# Mutating a minibinder against an Eggerthella acyltransferase

The target was an acyltransferase from Eggerthella.

Target sequence: MYGRLSRYASEYGKHDEADVYRFIQDCFTAFMEASGIDFEVAGADNIPLKGGFVLYPNHQSFLDIPAVVLGCPRPIAAVMKKELASMPVVKQLAAATGSHCLDREDDKQAIKVIRDVSAEVKAGRGYLVFPEGTRSRTGELLNFKAGSFKCVTRAKRPIVPVAIEGTRDALSSSSSSPWCIRTHFLEPIAFEHYEPMSSREIAGEVKSRIAAQRSKASSCSRITEDALER

Starting binder sequence: MRYGLEQVGPFIYRKRFDHEKVSKDLRIFFRLFYRLITEGNPEPVNTFLRLNEDANSGKISIAEALRIFLKAVKKWEEEKRKKEQ

Predicted structure:
């Protein structure tokens, strides 16, 4: 798997994007199986069949990326921290998908990334952007950064809120216990609906929808065990 | 149906693994890797990749791979502490 991933990374643009994406999904599936982590997906039919879109999930774990990729039926790229992009495996994943690295200490670089991502989304690409900017250590929703929504508002494409549950504690549970994570792709917010809204209003709406979904009970017993543990 | 997912409700799909086919040592080995990749140190990641290949090919058992990996992790944690002094 790693050798093939490295080839896709070095040969970006030379392979069918859907084939590369399926291979990455296979790698993440193997990781979940070995780790004893089941996963559940709801609302995958909310992903637009064609055209660009941006997924805006809550963020609580590095596992949030696999959780979204395994559930999303269309190829997506991500915006990730530059510190992670230098790591083996992560570097190859980022290169193989054409993902962007974000340097939090360089405002000019961040503006360029937003502009480049929005142009790619306008051209028909799907993107994963974490609006919290960092992982929530408590599992509570952080404030959503309004600027991160410029990736989608400049492109005039659908916003897909994503509710992720169970990823924070998935690898801290007993090594012999199964665990289940859940990814919910929520109803898209079309450009016609968010056009009159400011980025701050959009951030609040997306956060509100995610919060509402996360407050609902899940049929997966492992997700509900989080509430019992405090 | 969707990427090998089983439908378990209206628009709800799940992938459940046979957890009896995956050893406890394998789970610990992969869960430890995840923790270390989030810390940003490339050396544990490269060590994991080599050990995983050796275990998959049958050169070592998963129990041996885990023991070697744990020893390497302890060494890196000690080196990290010394650099912070």
């Amino acid at each position: 798997m790693y050798g093939r991933l490295s080839r896709y990374a070095s040969e970006y643009g030379k392979h069918d994007e859907a084939d590369v994406y399926r291979f990455i999904q296979d790698c993440f599936t193997a990781f979940m199986e070995a780790s004893g982590i089941d996963f559940e997906v709801a609302g995958a039919d909310n992903i637009p069949l064609k055209g660009g879109f941006v997924l805006y999930p809550n963020h609580q774990s590095f596992l949030d990326i696999p959780a979204v990729v395994l559930g999303c039926p269309r190829p997506i790229a991500a915006v990730m921290k530059k510190e992670l992009a230098s790591m083996p495996v992560v570097k190859q994943l980022a290169a193989a998908t054409g993902s962007h690295c974000l340097d939090r200490e360089d405002d000019k670089q961040a503006i360029k990334v937003i502009r480049d991502v929005s142009a790619e989304v306008k051209a028909g690409r799907g993107y994963l952007v974490f609006p919290e900017g960092t992982r929530s250590r408590t599992g509570e929703l952080l404030n959503f950064k309004a600027g991160s929504f410029k990736c989608v508002t400049r492109a005039k494409r659908p916003i897909v809120p994503v509710a992720i549950e169970g990823t924070r504690d998935a690898l801290s549970s007993s090594s012999s216990s199964p665990w289940c994570i859940r990814t919910h792709f929520l109803e898209p917010i079309a450009f016609e609906h968010y056009e009159p809204m400011s980025s701050r209003e959009i951030a609040g709406e997306v956060k509100s929808r995610i919060a509402a979904q996360r407050s609902k009970a899940s049929s997966c017993s492992r997700i509900t065990e989080d509430a019992l543990e405090r | 149906m969707r990427y090998g997912l089983e439908q378990v409700g209206p628009f709800i799909y799940r992938k459940r693994f046979d957890h009896e086919k995956v050893s406890k040592d394998l789970r610990i080995f992969f869960r430890l890797f995840y923790r270390l990749i989030t810390e940003g140190n490339p050396e544990p990641v490269n060590t994991f990749l080599r050990l995983n290949e050796d275990a998959n090919s049958g050169k070592i058992s998963i129990a041996e791979a885990l023991r070697i990996f744990l020893k390497a992790v302890k060494k890196w944690e000690e080196e990290k502490r010394k650099k912070e002094q």

All structures and binding changes here were predicted by a computer model, and none was measured at the bench.

## N56D

The N56D mutant ranked about level with the starting design, which remained the parent sequence. Position 56, in the binder's second helix, made no consistent contact with the target as either Asn or Asp, so the added charge probably had little to act on. Binder Tyr34 lost two hydrogen bonds to the target backbone and binder Ile37 lost touch with target Val90, at no apparent cost.

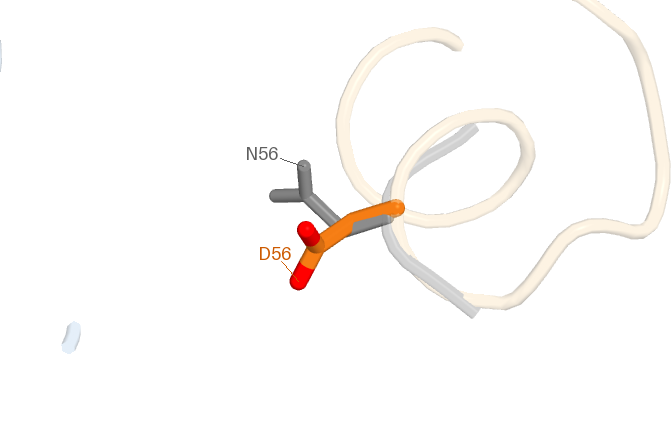
N56D, with no target residue near enough to draw; the close-ups show old side chains in gray, new ones in orange and target residues in blue. Dashes in these pictures mark polar contacts in a single prediction; the text goes by what most predictions agree on, which may be fewer bonds.

## I37E

I37E underperformed the parent sequence in silico and was dropped. Ile37, on the binder's first helix, had rested against target Phe62 and Val90. The mutant could not be placed reliably on the target, so its contacts were unknown, but a carboxylate would be expected to suit those two hydrophobic neighbours poorly.

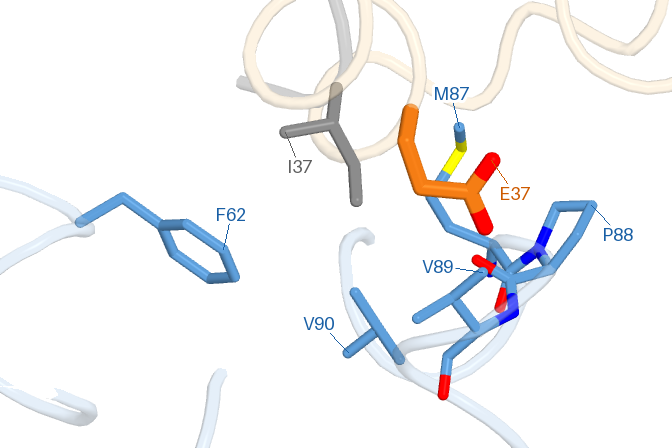
I37E laid onto the parent's pose, with target Phe62, Met87, Pro88, Val89 and Val90.

## R14N

With R14N, the design ranked far lower. Arg14, on the binder's second strand, had lain against target Glu40 and formed a salt bridge with it. Asn is neutral and much shorter, so losing that charge pair was a plausible cause, although the mutant's predicted complex was too uncertain to confirm it.

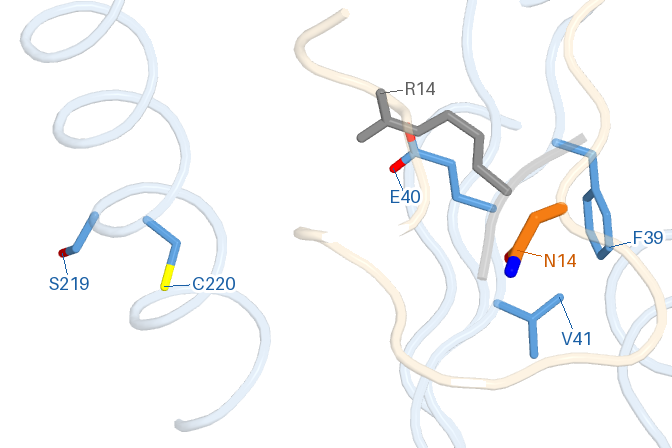
R14N beside target Phe39, Glu40, Val41, Ser219 and Cys220.

## F17R

F17R also ranked far below the parent sequence. From a binder loop, Phe17 had nestled among target Thr29, Met32, Glu33, Ile37, Asp38 and Phe39, while its backbone hydrogen-bonded to Asp38. No dependable arrangement emerged for the mutant. This partly hydrophobic site, where a target helix meets a strand, probably suited an aromatic ring much better than a charged group that is costly to pull out of water.

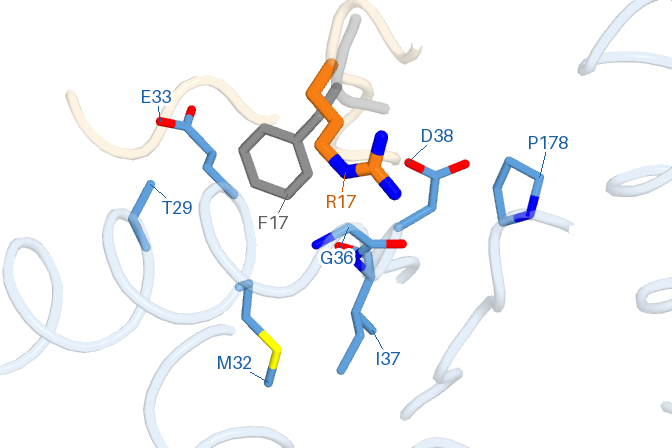
F17R among target residues including Thr29, Met32, Glu33, Ile37 and Asp38.

## Y13W/R16H

The double mutant Y13W/R16H ranked lower and was not kept. In the parent, binder Tyr13 paired backbone to backbone with target Val41, and binder Arg16 leaned on target Asp38 from the loop after the strand. Trp added bulk, while His removed most of a positive charge beside an acidic residue. With no trustworthy model of the complex, this mutant alone could not show which mattered.

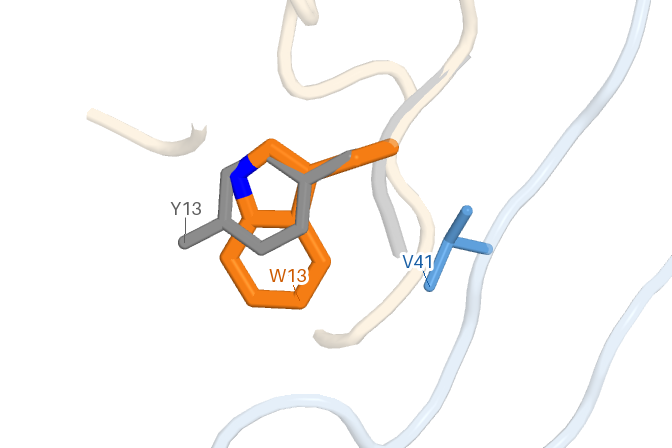
The Y13W mutation with target Val41.

## H19L/N46V

H19L/N46V underperformed by a wide margin in silico. Binder loop residue His19 had touched target Gly36 and Pro178 and hydrogen-bonded to Asp38, whereas Asn46, in the binder's second helix, only grazed target Pro88. A Leu side chain cannot make that hydrogen bond, so H19L was the likelier culprit. However, the mutations were not separated, and the mutant's position on the target was uncertain.

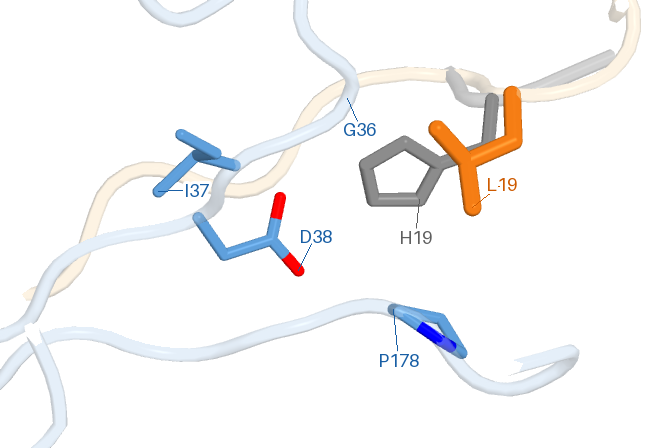
H19L with target Gly36, Ile37, Asp38 and Pro178.

## L5V/R31K

Combining L5V and R31K gave a mutant that ranked far lower. Binder loop residue Leu5 had contacted target Phe39. Arg31, on the binder's first helix, had lain against target Ser35, Leu171 and Ser175 and hydrogen-bonded to the backbones of Ser35 and Ser177.

Both swaps look conservative, but Val has less reach than Leu, and Lys lacks the broad guanidinium group that lets Arg bridge separate acceptors. Either could have hurt, and the prediction offered no clear binding mode to decide between them.

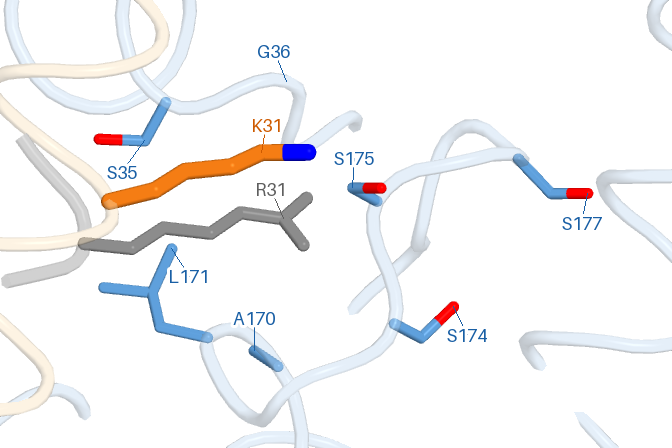
R31K with target residues including Ser35, Leu171, Ser175 and Ser177.

## R2P/F11N

R2P/F11N outperformed the starting design in silico and became the parent sequence. Both positions lay in binder loops. Arg2 had only brushed target Pro73, while Pro2 settled against target Ala44 and Gly71. Asn11 kept Phe11's backbone hydrogen bond with target Gly43 and its contact with Asp45, and added packing against Gly43 and hydrogen bonds to the backbones of Ala44 and Asp45.

Nearby, binder Tyr13 gained a contact with target Ala44 and a hydrogen bond to Asp45, though a few interactions disappeared elsewhere, including the bond from binder Arg31 to target Ser177. A small polar side chain may have suited the exposed target backbone better than a phenyl ring, but the credit belonged to the pair.

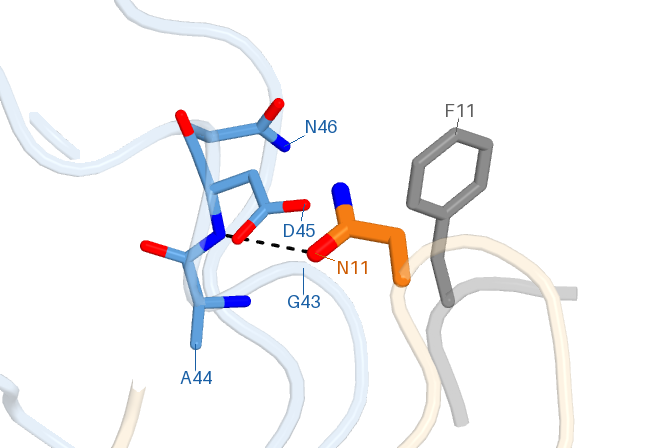
F11N alongside target Gly43, Ala44, Asp45 and Asn46.

## L26K

Adding L26K made the design rank higher again, and the mutation was carried forward. Position 26, on the binder's first helix, touched target Ala34 as both Leu and Lys, so the contacts did not explain the gain. Possibly the Lys hydrocarbon stem preserved the packing while its charged tip suited the solvent or the acidic surroundings, but no salt bridge appeared.

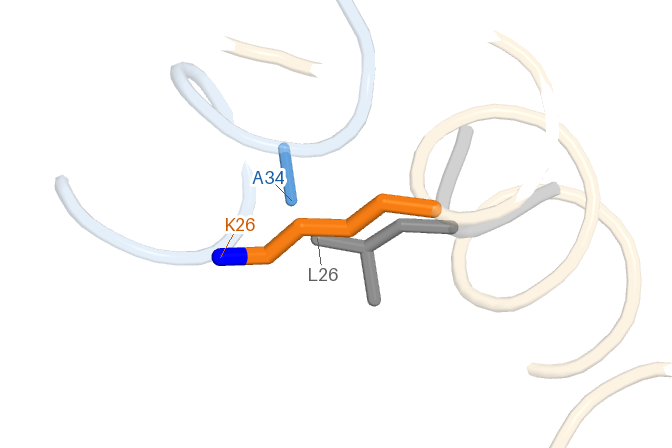
L26K next to target Ala34.

## R31Y/Y34L

R31Y/Y34L ranked below the new parent sequence. On the binder's first helix, Tyr31 kept Arg31's contact with target Leu171 but lost both the packing and the backbone hydrogen bond at Ser35. Binder Leu34 still reached target Phe31, Leu63 and Leu171, but gave up Tyr34's contact with Phe62 and its hydrogen bonds to Ser61 and the Leu63 backbone.

A new contact between binder Phe33 and target Phe31 did not make up the difference. The patch seemed to need polar anchors as well as hydrophobic cover, although the cost could not be divided between the two mutations.

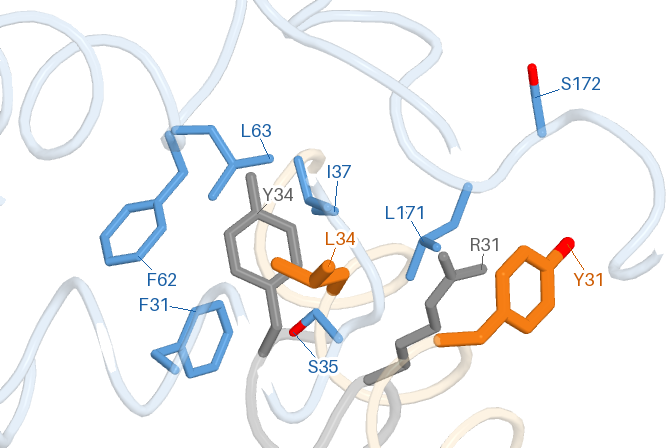
R31Y/Y34L with target residues including Phe31, Ser35, Phe62, Leu63 and Leu171.

## Y13W

On its own, Y13W left the ranking essentially unchanged and was not adopted. Binder Trp13 kept the backbone pairing with target Val41 and the contact with Ala44, but lost Tyr13's interactions with Asp45. The hydrogen bond from binder Asn11 to target Asn46 also went. This tolerance pointed toward R16H as the problem in Y13W/R16H, with the caveat that the parent sequence had changed since then.

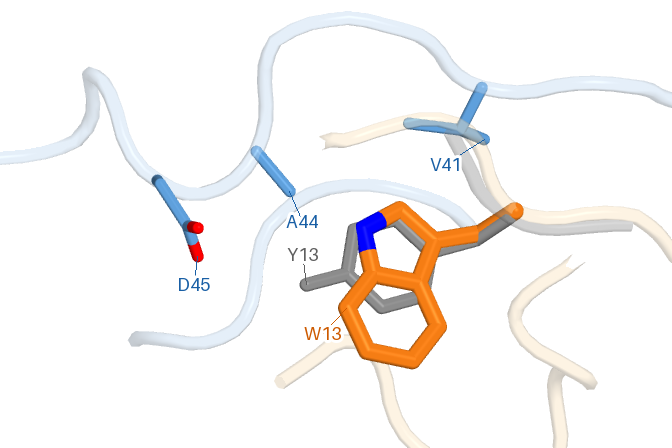
Y13W with target Val41, Ala44 and Asp45.

## Y13Q

Y13Q likewise ranked on a par with the parent sequence, so Tyr13 stayed. Binder Gln13 retained only the backbone hydrogen bond with target Val41. Meanwhile, binder Tyr3 exchanged contacts with target Arg22 and Asp26 for ones with Phe39 and Leu70. Since Tyr, Trp and Gln fared alike, position 13 probably contributed mainly through its backbone.

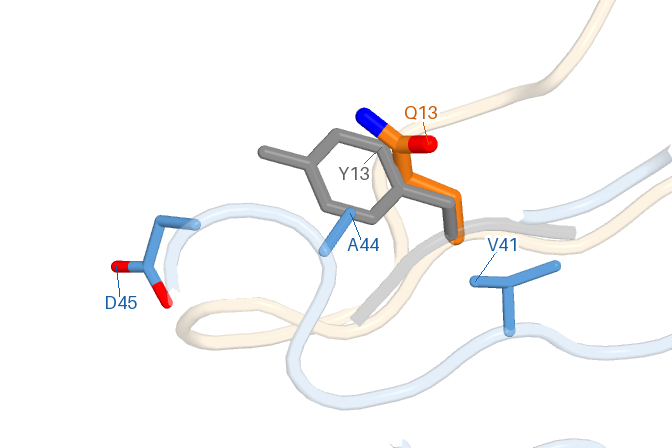
Y13Q with target Val41, Ala44 and Asp45.

## F30G/L49Q

The F30G/L49Q mutant ranked far lower. Phe30, on the binder's first helix, had packed against target Phe31 and Ala34, whereas Gly30 made only glancing contact with Phe31 and Ser35. On the second helix, Leu49 had touched target Tyr2, and Gln49 found no lasting partner. Binder Tyr34 also lost its hydrogen bond to target Ser61. Two hydrophobic side chains went at once, and Gly tends to destabilize helices, so several effects may have added up.

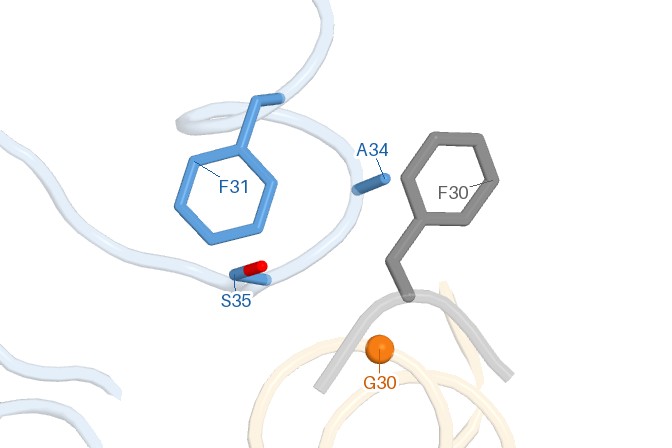
F30G facing target Phe31, Ala34 and Ser35.

## K15F

K15F heavily underperformed the parent sequence in silico. On the binder's second strand, Phe15 kept Lys15's backbone pairing and packing with target Phe39 and even added a contact with Thr29. Binder Asn11 lost its hydrogen bond to target Asn46, and binder Tyr13 lost its hold on target Asp45.

Those same losses had been harmless in Y13W, so the contacts did not readily explain the drop. Removing a positive charge near an acidic stretch of the target was one possible cause.

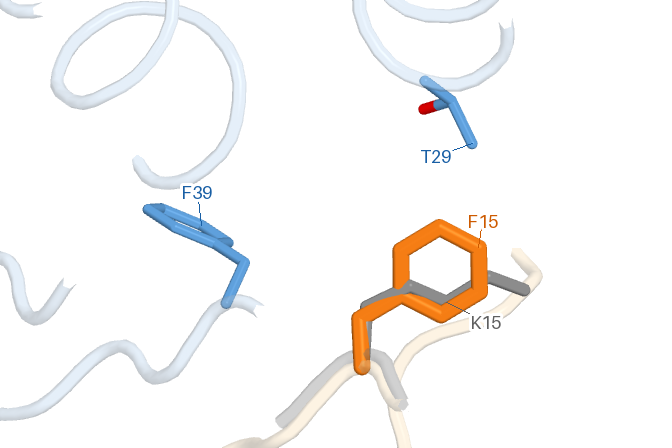
K15F with target Thr29 and Phe39.

## N41A

N41A ranked higher and joined the parent sequence. In the loop between the binder's helices, Asn41 had made no stable target contact, and Ala41 only skimmed target Met87. The gains came around it: binder Phe33 met target Phe31, binder Pro42 met target Met87, and binder Asn46 met target Pro88. The benefit was therefore probably indirect, with Ala letting the loop and both helices sit more snugly on this hydrophobic surface.

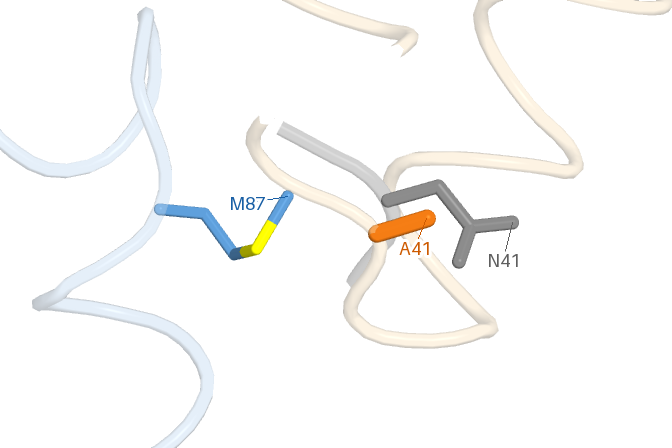
N41A near target Met87.

## K15F

Tried again with Ala41 in place, K15F still ranked far lower. Binder Phe15 kept the backbone bond with target Phe39 and reached Thr29, but this time lost the packing against Phe39. Binder Asn11 and Tyr13 shed the same interactions as before. A large drop in both backgrounds strengthened the case for keeping Lys15, without settling why.

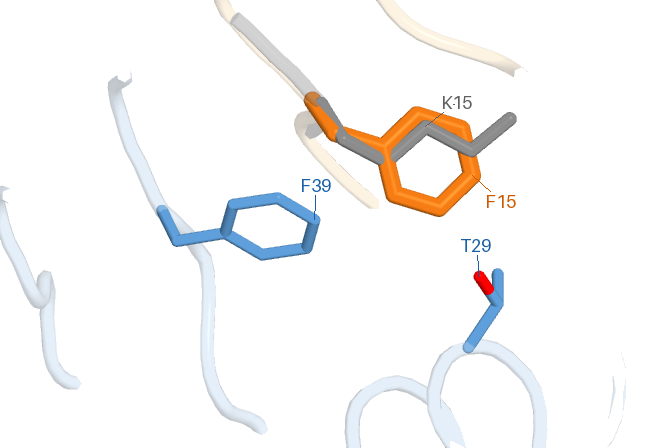
K15F in the Ala41 background, with target Thr29 and Phe39.

## G40V

G40V made no appreciable difference to the ranking and was left out. Binder loop residue Gly40 had been just within reach of target Met87, and Val40 packed against it more fully. That extra hydrophobic contact apparently added little to predicted binding.

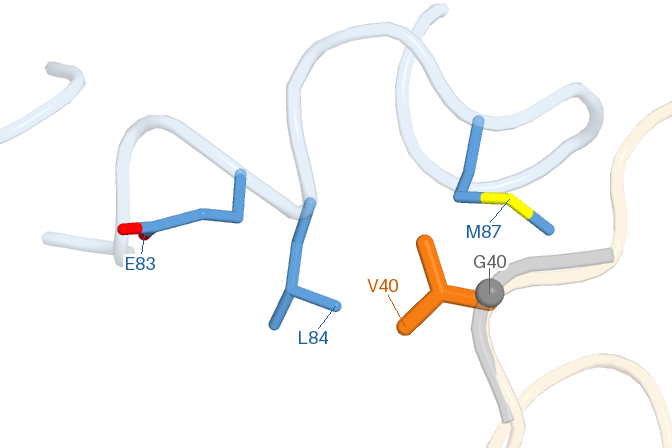
G40V with target Glu83, Leu84 and Met87.

## G40D

The G40D mutant roughly tied with the parent sequence, which kept Gly40. Binder Asp40 also lay against target Met87, and binder Ile37 picked up a contact with target Phe62. With Gly, Val and Asp ranking alike, position 40 looked like a permissive spot at the rim of the interface.

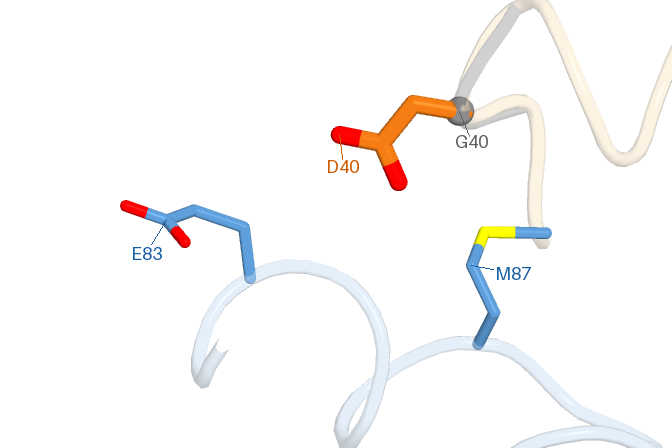
G40D with target Glu83 and Met87.

## The resulting design and what the predictions favored

The best design carried R2P/F11N/L26K/N41A. It ranked far higher than the starting design, and its interface was predicted with confidence.

Final binder sequence: MPYGLEQVGPNIYRKRFDHEKVSKDKRIFFRLFYRLITEGAPEPVNTFLRLNEDANSGKISIAEALRIFLKAVKKWEEEKRKKEQ

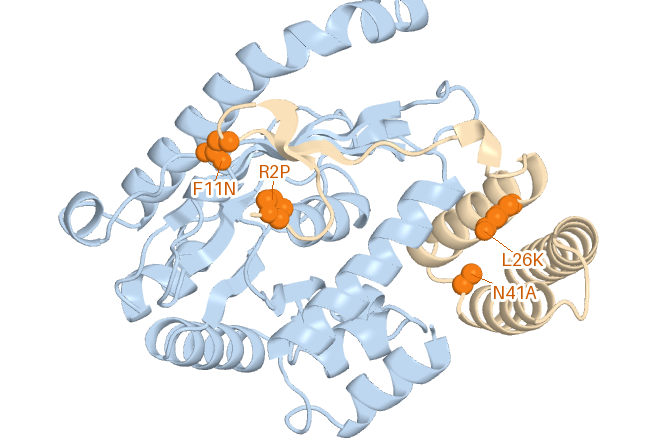
The final complex, with the target in pale blue, the binder in pale orange and the side chains changed by R2P/F11N/L26K/N41A as orange spheres.

The predictions favored a binder that paired its backbone with target Phe39, Val41 and Gly43 and offered positive charge along that acidic edge. Binder Arg14 supplied a salt bridge to target Glu40, Lys was much preferred to Phe at position 15, and Arg16 probably helped. Beyond the strand, the binder did best with aromatic Phe17 and, judging from a double mutant, hydrogen-bonding His19. At the other end, Pro2 and Asn11 were favored together.

On the binder's first helix, the predictions favored hydrophobic Ile37 against target Val90 and Lys over Leu at position 26. Paired mutations also supported keeping Phe30 for packing and Arg31 and Tyr34 for both packing and hydrogen bonds, along with Leu5 and Leu49 elsewhere. In the loop after that helix, small Ala was preferred to Asn at position 41.

Binder positions 13, 40 and 56 tolerated the single mutations tried. The changes to avoid, by these predictions, were putting charge into the hydrophobic sites at 17 and 37, replacing the basic residues at 14 and 15, and trading hydrogen-bonding anchors for side chains that could only pack.